# Interface mutations in an antibody Fv designed against a tetratricopeptide repeat protein

The target is a tetratricopeptide repeat protein from Halorhodospira sp. 9622.

Target sequence: ADRHPRSAKVAHALGSIAEKRERWPEAAEHLQQALDRGSSSAQVHTQLAQVQRRLENLEAVEQHLAQALAERGDFAPARILQARIRRDAGRVDEAVELLDGVIERDPENVSA

Starting Fv, with each chain numbered sequentially: VH: QVQLLQSGAELVRPGSSVKISCKASGYTSTRFFMHWVKQRPGQGLEWIGQIYLRTGSTHYNGNFRDKATLTADKSSSTAYMHLSSLTSEDSAVYFCARSELGIPRLEYWGQGTLVTVSA VL: DIQMTQSPASLSVSVGETVTITCRASENIRIYLIWYQQKQGKSPQLLVYATFLLQDGVPSRFSGSGSGTQYSLKINSLQSEDFGSYYCQHSHTYPWTFGAGTKLEIK

Backbone model:
């Protein structure tokens, strides 16, 4: 297999930097490289979903959120992003229930 | 291990009603939906509706809005479906099934409850 | 309501063959496509959700694919325990709807 752990960590770091600088296409490219090189995790998938949302690639957002939650079903950042998406679509009750679930599992989660 | 246990088979007359139960066990949260699905003999699957156990909030398939009423008792993790004004078209196996809010899918199913409407 | 058109309605195949079942949605369902297997006289069981993800315990010979309105379930190297009925379902919007099913039989 073409797995490169050090290269995956570098790609992830570059993707995170590009994301913070709001260079969305660059961030997506680097985060995808991190996945391709073996850095498949709930965190990387959630970051890519956030970036794809800025790029308005709705199917990619849903795909990466599903992958993140398959990795860790209770991953708070993914659940918070789900809630934000539901709120933006006018599904406020669903957004509240998702966030209440996050807070129930981790009462100290200030982002929720 | 999550298990869904449904109440037993029902033999009823046309025009009457029936209430089917579905008890979830092996679960520590009420943050899930209980769904109900109809299957007539030799036929496919038809979604009836869902109830969120924590709040009692429901959504129904429009074809069943005047037929089915969903309720829940969150203290016992039990969902109920009441079927009214029964006809022969209501003779079927009725399944309960569970999903969670985030990535929706019916991941656990009850064993089914046979309802037979006979004159 | 979103209509799910599933094909074929039935299929007669031998153990060891590769099978593809398709499901077309009348509207874009954004990968919220689910596959179930049902053995005669039993409850349905979840196989694949979110188009691609295998439920825990499902053999890797099962795989899902698709996007938009076109979706498929593939079964590689069919085993005797794979015979039964298969249903697709969307979970994108209410009401949830199922395809009519595909009956997979031994040739």
């Amino acid at each position: 297999a073409d797995r490169h752990p050090r290269s995956a960590k570098v790609a992830h770091a570059l993707g995170s930097i590009a994301e913070k600088r709001e260079r969305w296409p660059e961030a997506a490219e680097h985060l995808q490289q991190a996945l391709d090189r073996g850095s498949s995790s709930a965190q990387v998938h959630t970051q890519l979903a956030q970036v794809q949302r800025r790029l308005e690639n709705l199917e990619a957002v849903e795909q990466h959120l599903a992958q993140a939650l398959a990795e860790r079903g209770d991953f708070a950042p993914a659940r918070i992003l789900q809630a934000r998406i539901r709120r933006d679509a006018g599904r406020v009750d669903e957004a509240v229930e998702l966030l209440d679930g996050v807070i129930e599992r981790d009462p100290e989660n200030v982002s929720a | 291990q999550v298990q869904l246990l449904q109440s037993g088979a029902e033999l009823v007359r046309p025009g009457s009603s029936v209430k089917i139960s579905c008890k979830a066990s092996g679960y520590t949260s009420t943050r899930f939906f209980m769904h109900w699905v109809k299957q007539r003999p030799g036929q496919g699957l038809e979604w009836i509706g869902q109830i969120y156990l924590r709040t009692g909030s429901t959504h129904y398939n429009g074809n069943f809005r005047d037929k089915a009423t969903l309720t829940a008792d969150k203290s016992s993790s039990t969902a109920y479906m009441h079927l009214s004004s029964l006809t022969s078209e209501d003779s079927a196996v009725y399944f309960c099934a569970r999903s969670e809010l985030g990535i929706p899918r019916l991941e656990y199913w009850g064993q089914g409850t046979l309802v037979t409407v006979s004159a | 309501d979103i209509q799910m058109t599933q094909s074929p309605a039935s299929l007669s195949v031998s153990v060891g063959e590769t099978v593809t079942i398709t499901c077309r949605a009348s509207e874009n369902i954004r990968i919220y496509l689910i596959w179930y297997q049902q053995k005669q006289g039993k409850s349905p069981q979840l196989l694949v959700y979110a188009t691609f993800l295998l439920q825990d315990g499902v053999p890797s010979r099962f795989s899902g694919s698709g996007s938009g309105t076109q979706y498929s379930l593939k079964i590689n190297s069919l085993q005797s325990e794979d015979f039964g009925s298969y249903y697709c379902q969307h979970s994108h919007t209410y009401p949830w709807t199922f395809g009519a099913g595909t009956k997979l039989e031994i040739k």

None of these binders has been made or assayed, and all structures and binding effects are predictions.

## Around heavy CDR3 and light CDR1

Trial 1 combines heavy G102→Y with light Y49→E and ranks far worse than its parent, the starting design. In the parent, the backbone of heavy G102 in CDR3 hydrogen-bonds to target Q82 and R86, while the framework residue light Y49 only grazes target A70. The variant cannot be placed reliably on the target. A tyrosine may crowd the close approach that glycine allows, although the new glutamate could also be responsible. Neither mutation is kept.

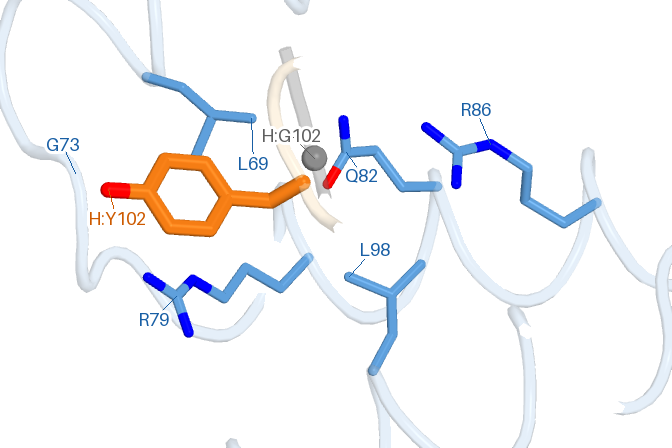
Heavy G102→Y is shown with the old residue in gray, the new side chain in orange, and target L69, G73, R79, Q82, R86 and L98 in blue. Only one of the repeated predictions is pictured each time, with dashes for its possible hydrogen bonds; the text counts only contacts that most of the models share.

Trial 2, light Y32→K in CDR1, is predicted to impair binding severely. The parent's tyrosine lies against target E62 and hydrogen-bonds to it. Lysine could in principle pair with that glutamate, yet no dependable complex emerges. Complementary charge is apparently a poor substitute for the ring and its hydroxyl, and the tyrosine stays.

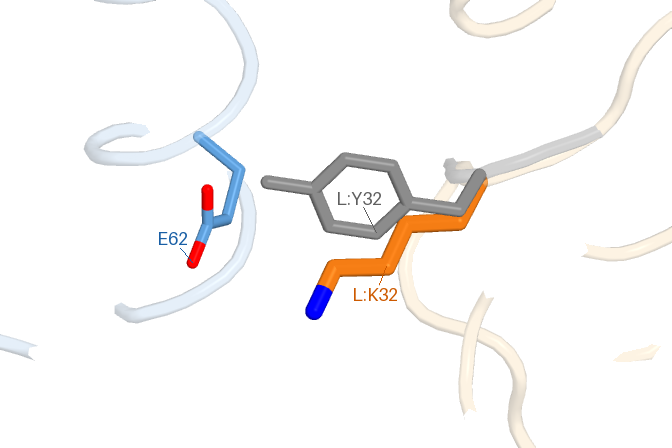
Light Y32→K is shown beside target E62, with the variant superimposed on the parent's pose.

In trial 3, heavy Y52→R and light I31→F together are computed to be strongly unfavorable. The parent's heavy Y52, in CDR2, rests on target E97 and hydrogen-bonds to it, and light I31 fits against target E62 and Q63. The variant's position is too uncertain to assign new contacts. Either the loss of the heavy-chain ring or the added light-chain bulk could be at fault, and both mutations are dropped.

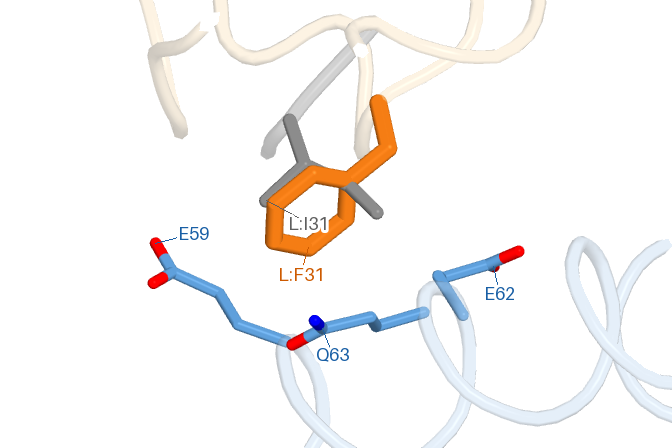
Light I31→F is shown with target E59, E62 and Q63.

Trial 4 introduces light R30→L in CDR1, which is predicted to improve binding. The arginine leans on target L58, whereas the leucine only brushes target L58, E59 and E62, so its own contacts hardly explain the gain. The benefit may be indirect: light I31 now also reaches target E59, and the backbone of heavy L101 gains a hydrogen bond to target R86. This variant becomes the parent.

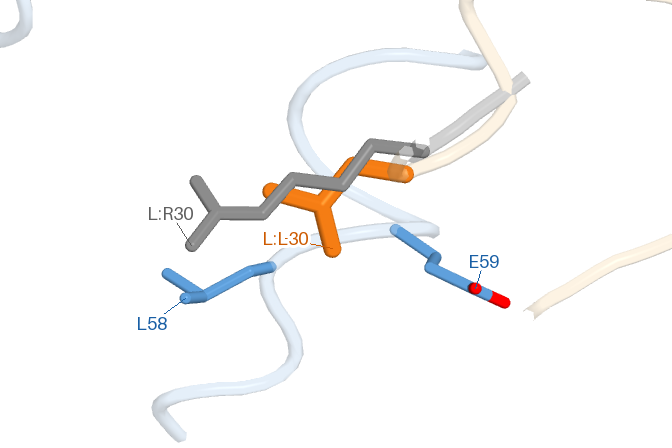
Light R30→L is shown with target L58 and E59.

With heavy I103→L in trial 5, predicted binding is essentially unchanged. Both isomers cover target A66 and L69, suggesting that this nonpolar patch accepts either branching pattern. The backbone hydrogen bond from heavy G102 to target R86 and the contact of light L53 with target A70 disappear without evident cost. The parent keeps its isoleucine.

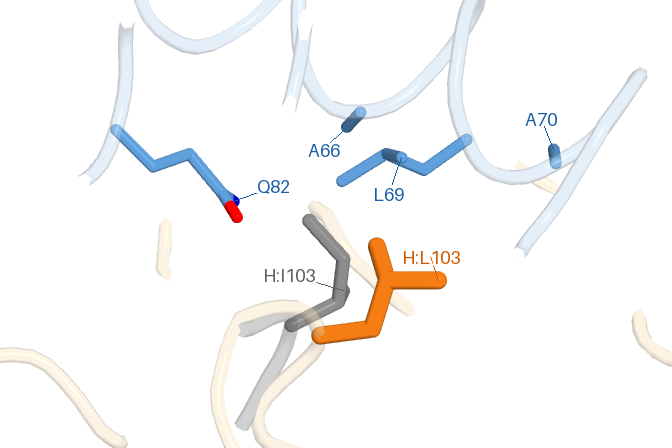
Heavy I103→L is shown among target A66, L69, A70 and Q82.

Trial 6 pairs heavy I103→F with light I31→T, and predicted binding is greatly reduced. In the parent, heavy I103 meets target A66 and L69, and light I31 spans target E59, E62 and Q63. The variant has no trustworthy binding mode. Phenylalanine may be too large for the first site, or threonine too small and polar for the second. The pair is discarded.

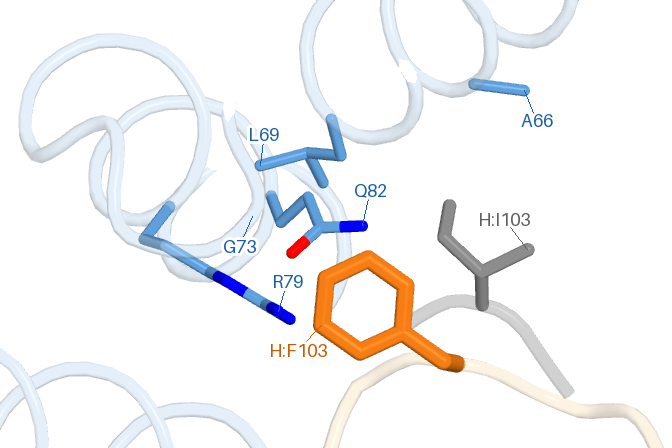
Heavy I103→F is overlaid on the parent's pose, with target A66, L69, G73, R79 and Q82.

## The heavy chain and the helix bearing target E97

Trial 7, heavy R31→H in CDR1 with heavy T55→R in CDR2, is predicted to strengthen binding. The parent's heavy R31 forms salt bridges with target E97 and E104. The histidine instead sits against target D100 and E104 and hydrogen-bonds to the latter. Heavy T55 scarcely reaches target E97, but its replacement forms a salt bridge with target D100.

The neighbors rearrange as well. Heavy Y52 moves its hydrogen bond from target E97 to D100, heavy R54 trades its salt bridge with target E97 for contact with D100, and heavy F33 settles against target E97. Heavy E100 loses its salt bridge with target R79. Moving the positive charge into CDR2 plausibly suits this acidic helix, although neither mutation can be credited alone. Both are carried forward.

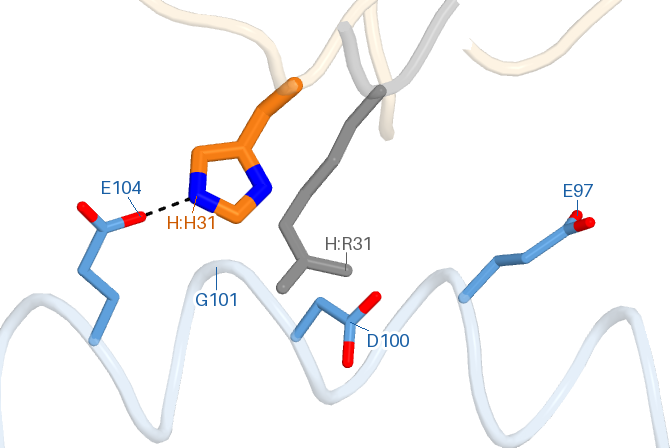
Heavy R31→H is shown with target E97, D100, G101 and E104.

Trial 8 makes heavy S57→R in CDR2 and ranks about level with the parent. The serine hydrogen-bonds to target E97, while the arginine forms salt bridges with target D93 and E97. Hydrogen bonds from heavy H59 to target D93 and from light Y32 to target R86 are lost, which may offset the new charge pairing. The serine is retained.

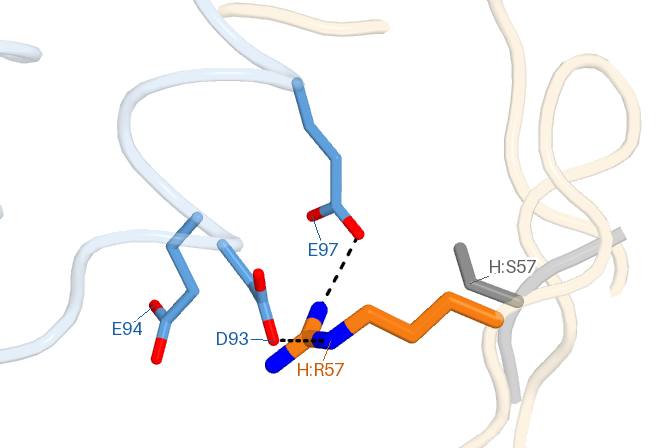
Heavy S57→R is shown with target D93, E94 and E97.

## Light CDR1 and both CDR2 regions

In trial 9, light L30→K and light L53→P are predicted to weaken binding sharply. In the current parent, light L30 lies along target L58 and E59, and light L53 in CDR2 contacts target A66. No credible arrangement is found for the variant. Proline may distort its loop, and lysine restores a positive charge where leucine outranks arginine, but these effects cannot be separated. Both leucines stay.

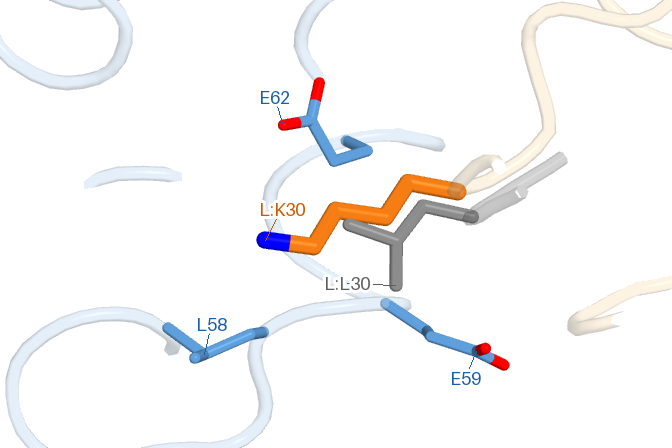
Light L30→K is shown with target L58, E59 and E62.

Trial 10, heavy Y52→S with light A50→L, ranks far worse. The tyrosine covers target E97 and D100 and hydrogen-bonds to D100, whereas the serine offers only a hydrogen bond to target E97. Light A50 in CDR2 just reaches target A66, while the leucine contacts target E62. Although new contacts appear elsewhere, heavy H31 loses its packing against target E104, heavy R54 its packing against target D100, and heavy S57 its hydrogen bond to target E97. The ring may organize this network, or the larger light-chain residue may disturb the fit. The parent stands.

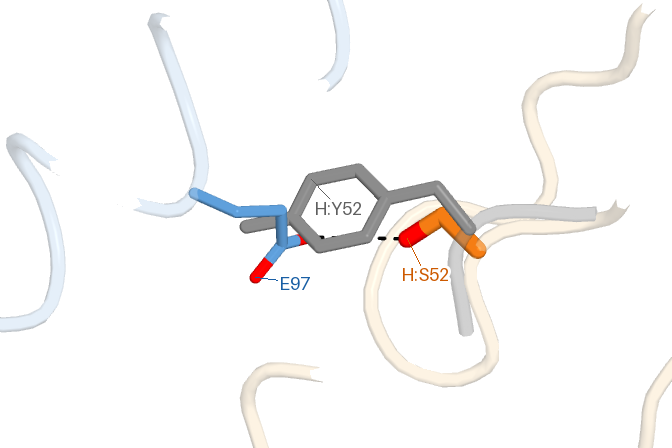
Heavy Y52→S is shown near target E97, with the parent superimposed on the variant's pose.

Trial 11 combines light Y49→W with light F52→K and is computed to be favorable. Where the framework tyrosine only skims target A70, the tryptophan lies across target A66 and A70, which heavy I103 no longer contacts. The lysine in CDR2 rests against target Q63, as the phenylalanine does. The backbone of light A50 gains a hydrogen bond to target Q63, light L53 reaches target Q67, and heavy L101 meets target L98. A broad indole plausibly suits the shallow surface formed by alanines, though its contribution is not isolated from the lysine's. Both mutations enter the parent.

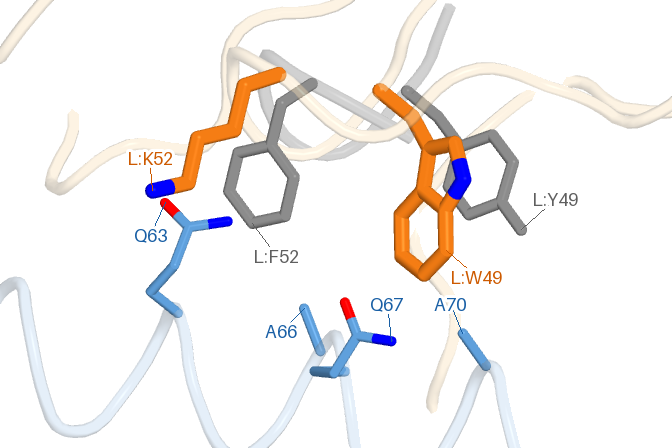
Light Y49→W and light F52→K are shown with target Q63, A66, Q67 and A70.

Light N28→D, in trial 12, leaves predicted binding about the same. This CDR1 asparagine makes marginal contact with target E59, and the aspartate puts a negative charge near that glutamate. Any repulsion seems to cost little, perhaps because the position is peripheral. The mutation is not adopted.

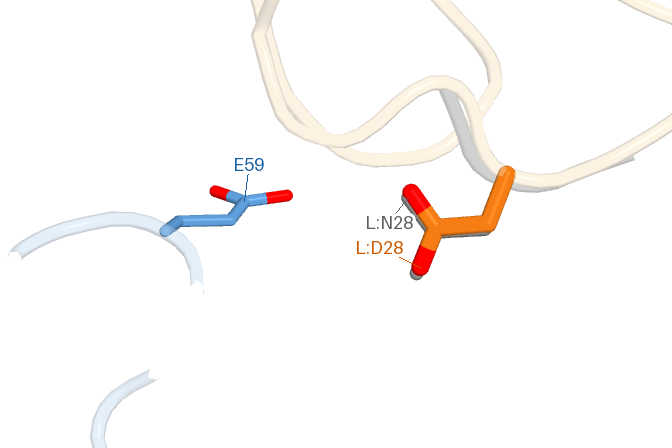
Light N28→D is shown beside target E59.

Trial 13, heavy S57→H, is computed to be roughly neutral. Histidine preserves the serine's hydrogen bond to target E97. Taken with trial 8, this suggests that the site tolerates larger polar side chains without profiting from them. The parent is unchanged.

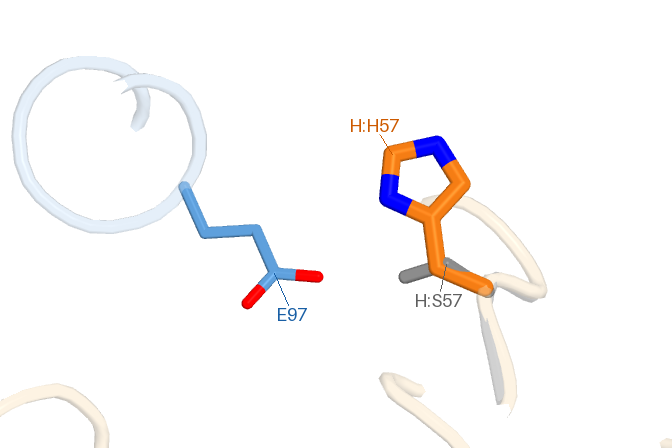
Heavy S57→H is shown beside target E97.

## The CDR3 loops and their light-chain neighbors

Trial 14 joins light I31→K to light Y94→D and is predicted to impair binding. The lysine forms a salt bridge with target E59 but gives up the isoleucine's contacts with target E62 and Q63. In light CDR3, a tyrosine resting on target E94 gives way to an aspartate paired with target R91. The Fv shifts on the target: heavy R55 gains a salt bridge with target E97, heavy F33 moves from target E97 to E94, and heavy H31 loses its hydrogen bond to target E104. The new ion pairs apparently do not repay the disrupted fit, and neither mutation is kept.

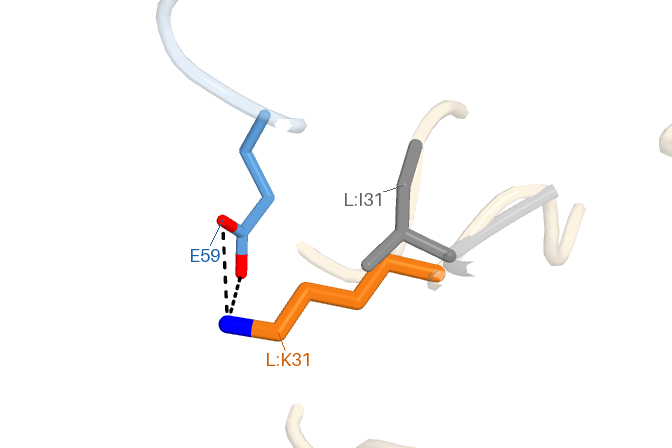
Light I31→K is shown near target E59, with the parent overlaid on the variant's pose.

In trial 15, heavy L101→H with light A50→Q ranks worse. The leucine in heavy CDR3 nestles against target R79, E97 and L98. The histidine still contacts target E97 and L98, hydrogen-bonds to the former, and bonds through its backbone to target R79. The glutamine keeps the backbone hydrogen bond to target Q63 and sits more fully against target A66. These contacts do not readily explain the decline. It may reflect a polar ring entering a partly nonpolar site, or the lost interactions of heavy F33 with target E97 and light Y32 with target R86. The parent is retained.

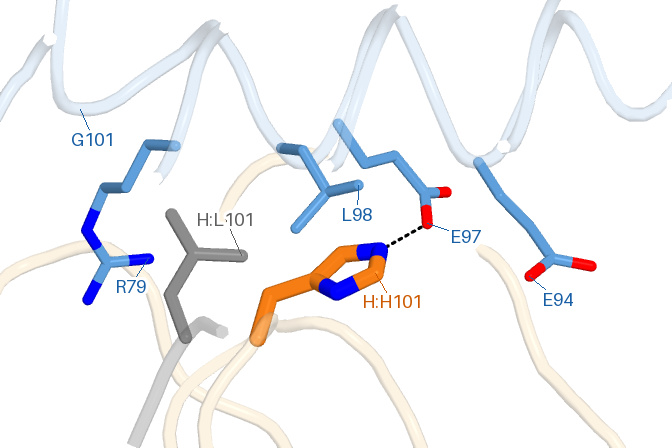
Heavy L101→H is shown with target R79, E94, E97, L98 and G101.

## The interface as a whole

The best design is that of trial 11, which ranks far better than the start. It carries heavy R31→H and T55→R, and light R30→L, Y49→W and F52→K.

Final Fv: VH: QVQLLQSGAELVRPGSSVKISCKASGYTSTHFFMHWVKQRPGQGLEWIGQIYLRRGSTHYNGNFRDKATLTADKSSSTAYMHLSSLTSEDSAVYFCARSELGIPRLEYWGQGTLVTVSA VL: DIQMTQSPASLSVSVGETVTITCRASENILIYLIWYQQKQGKSPQLLVWATKLLQDGVPSRFSGSGSGTQYSLKINSLQSEDFGSYYCQHSHTYPWTFGAGTKLEIK

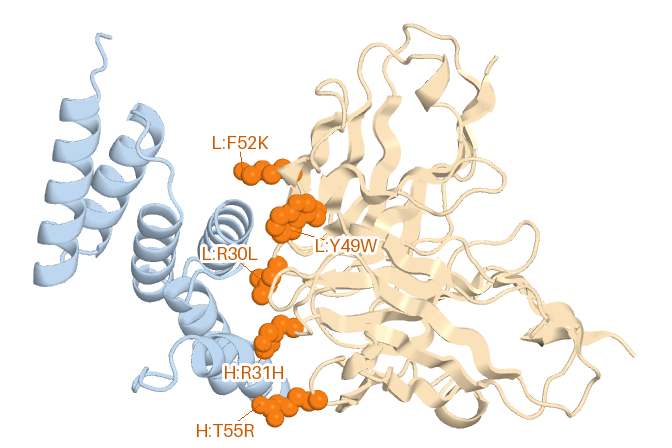
The final complex is shown with the target in pale blue, the binder in pale orange, and side chains that differ from the start as orange spheres.

Opposite target E97, D100 and E104, the predictions favor a mixture of rings and positive charge: histidine at heavy 31, aromatics at heavy 33 and 52, and arginines at heavy 54 and 55. Serine suffices at heavy 57. In heavy CDR3, they favor glycine at 102, whose backbone meets target Q82, flanked by leucine at 101 against target L98 and isoleucine or leucine at 103 against target L69.

Along target E59 to A70, the preferred light chain has isoleucine at 31, a hydrogen-bonding tyrosine at 32, tryptophan at 49 together with lysine at 52, alanine at 50 and leucine at 53. Leucine is preferred to arginine at light 30, despite little direct contact, and light Y94 remains against target E94.

The predictions argue against trading well-fitted side chains for charges simply because the target is acidic, most clearly at light 32. With less certainty, since the mutations come in pairs, they also disfavor replacing heavy Y52 or light I31, enlarging light A50, placing proline at light 53, and introducing aromatic rings at heavy 101 to 103.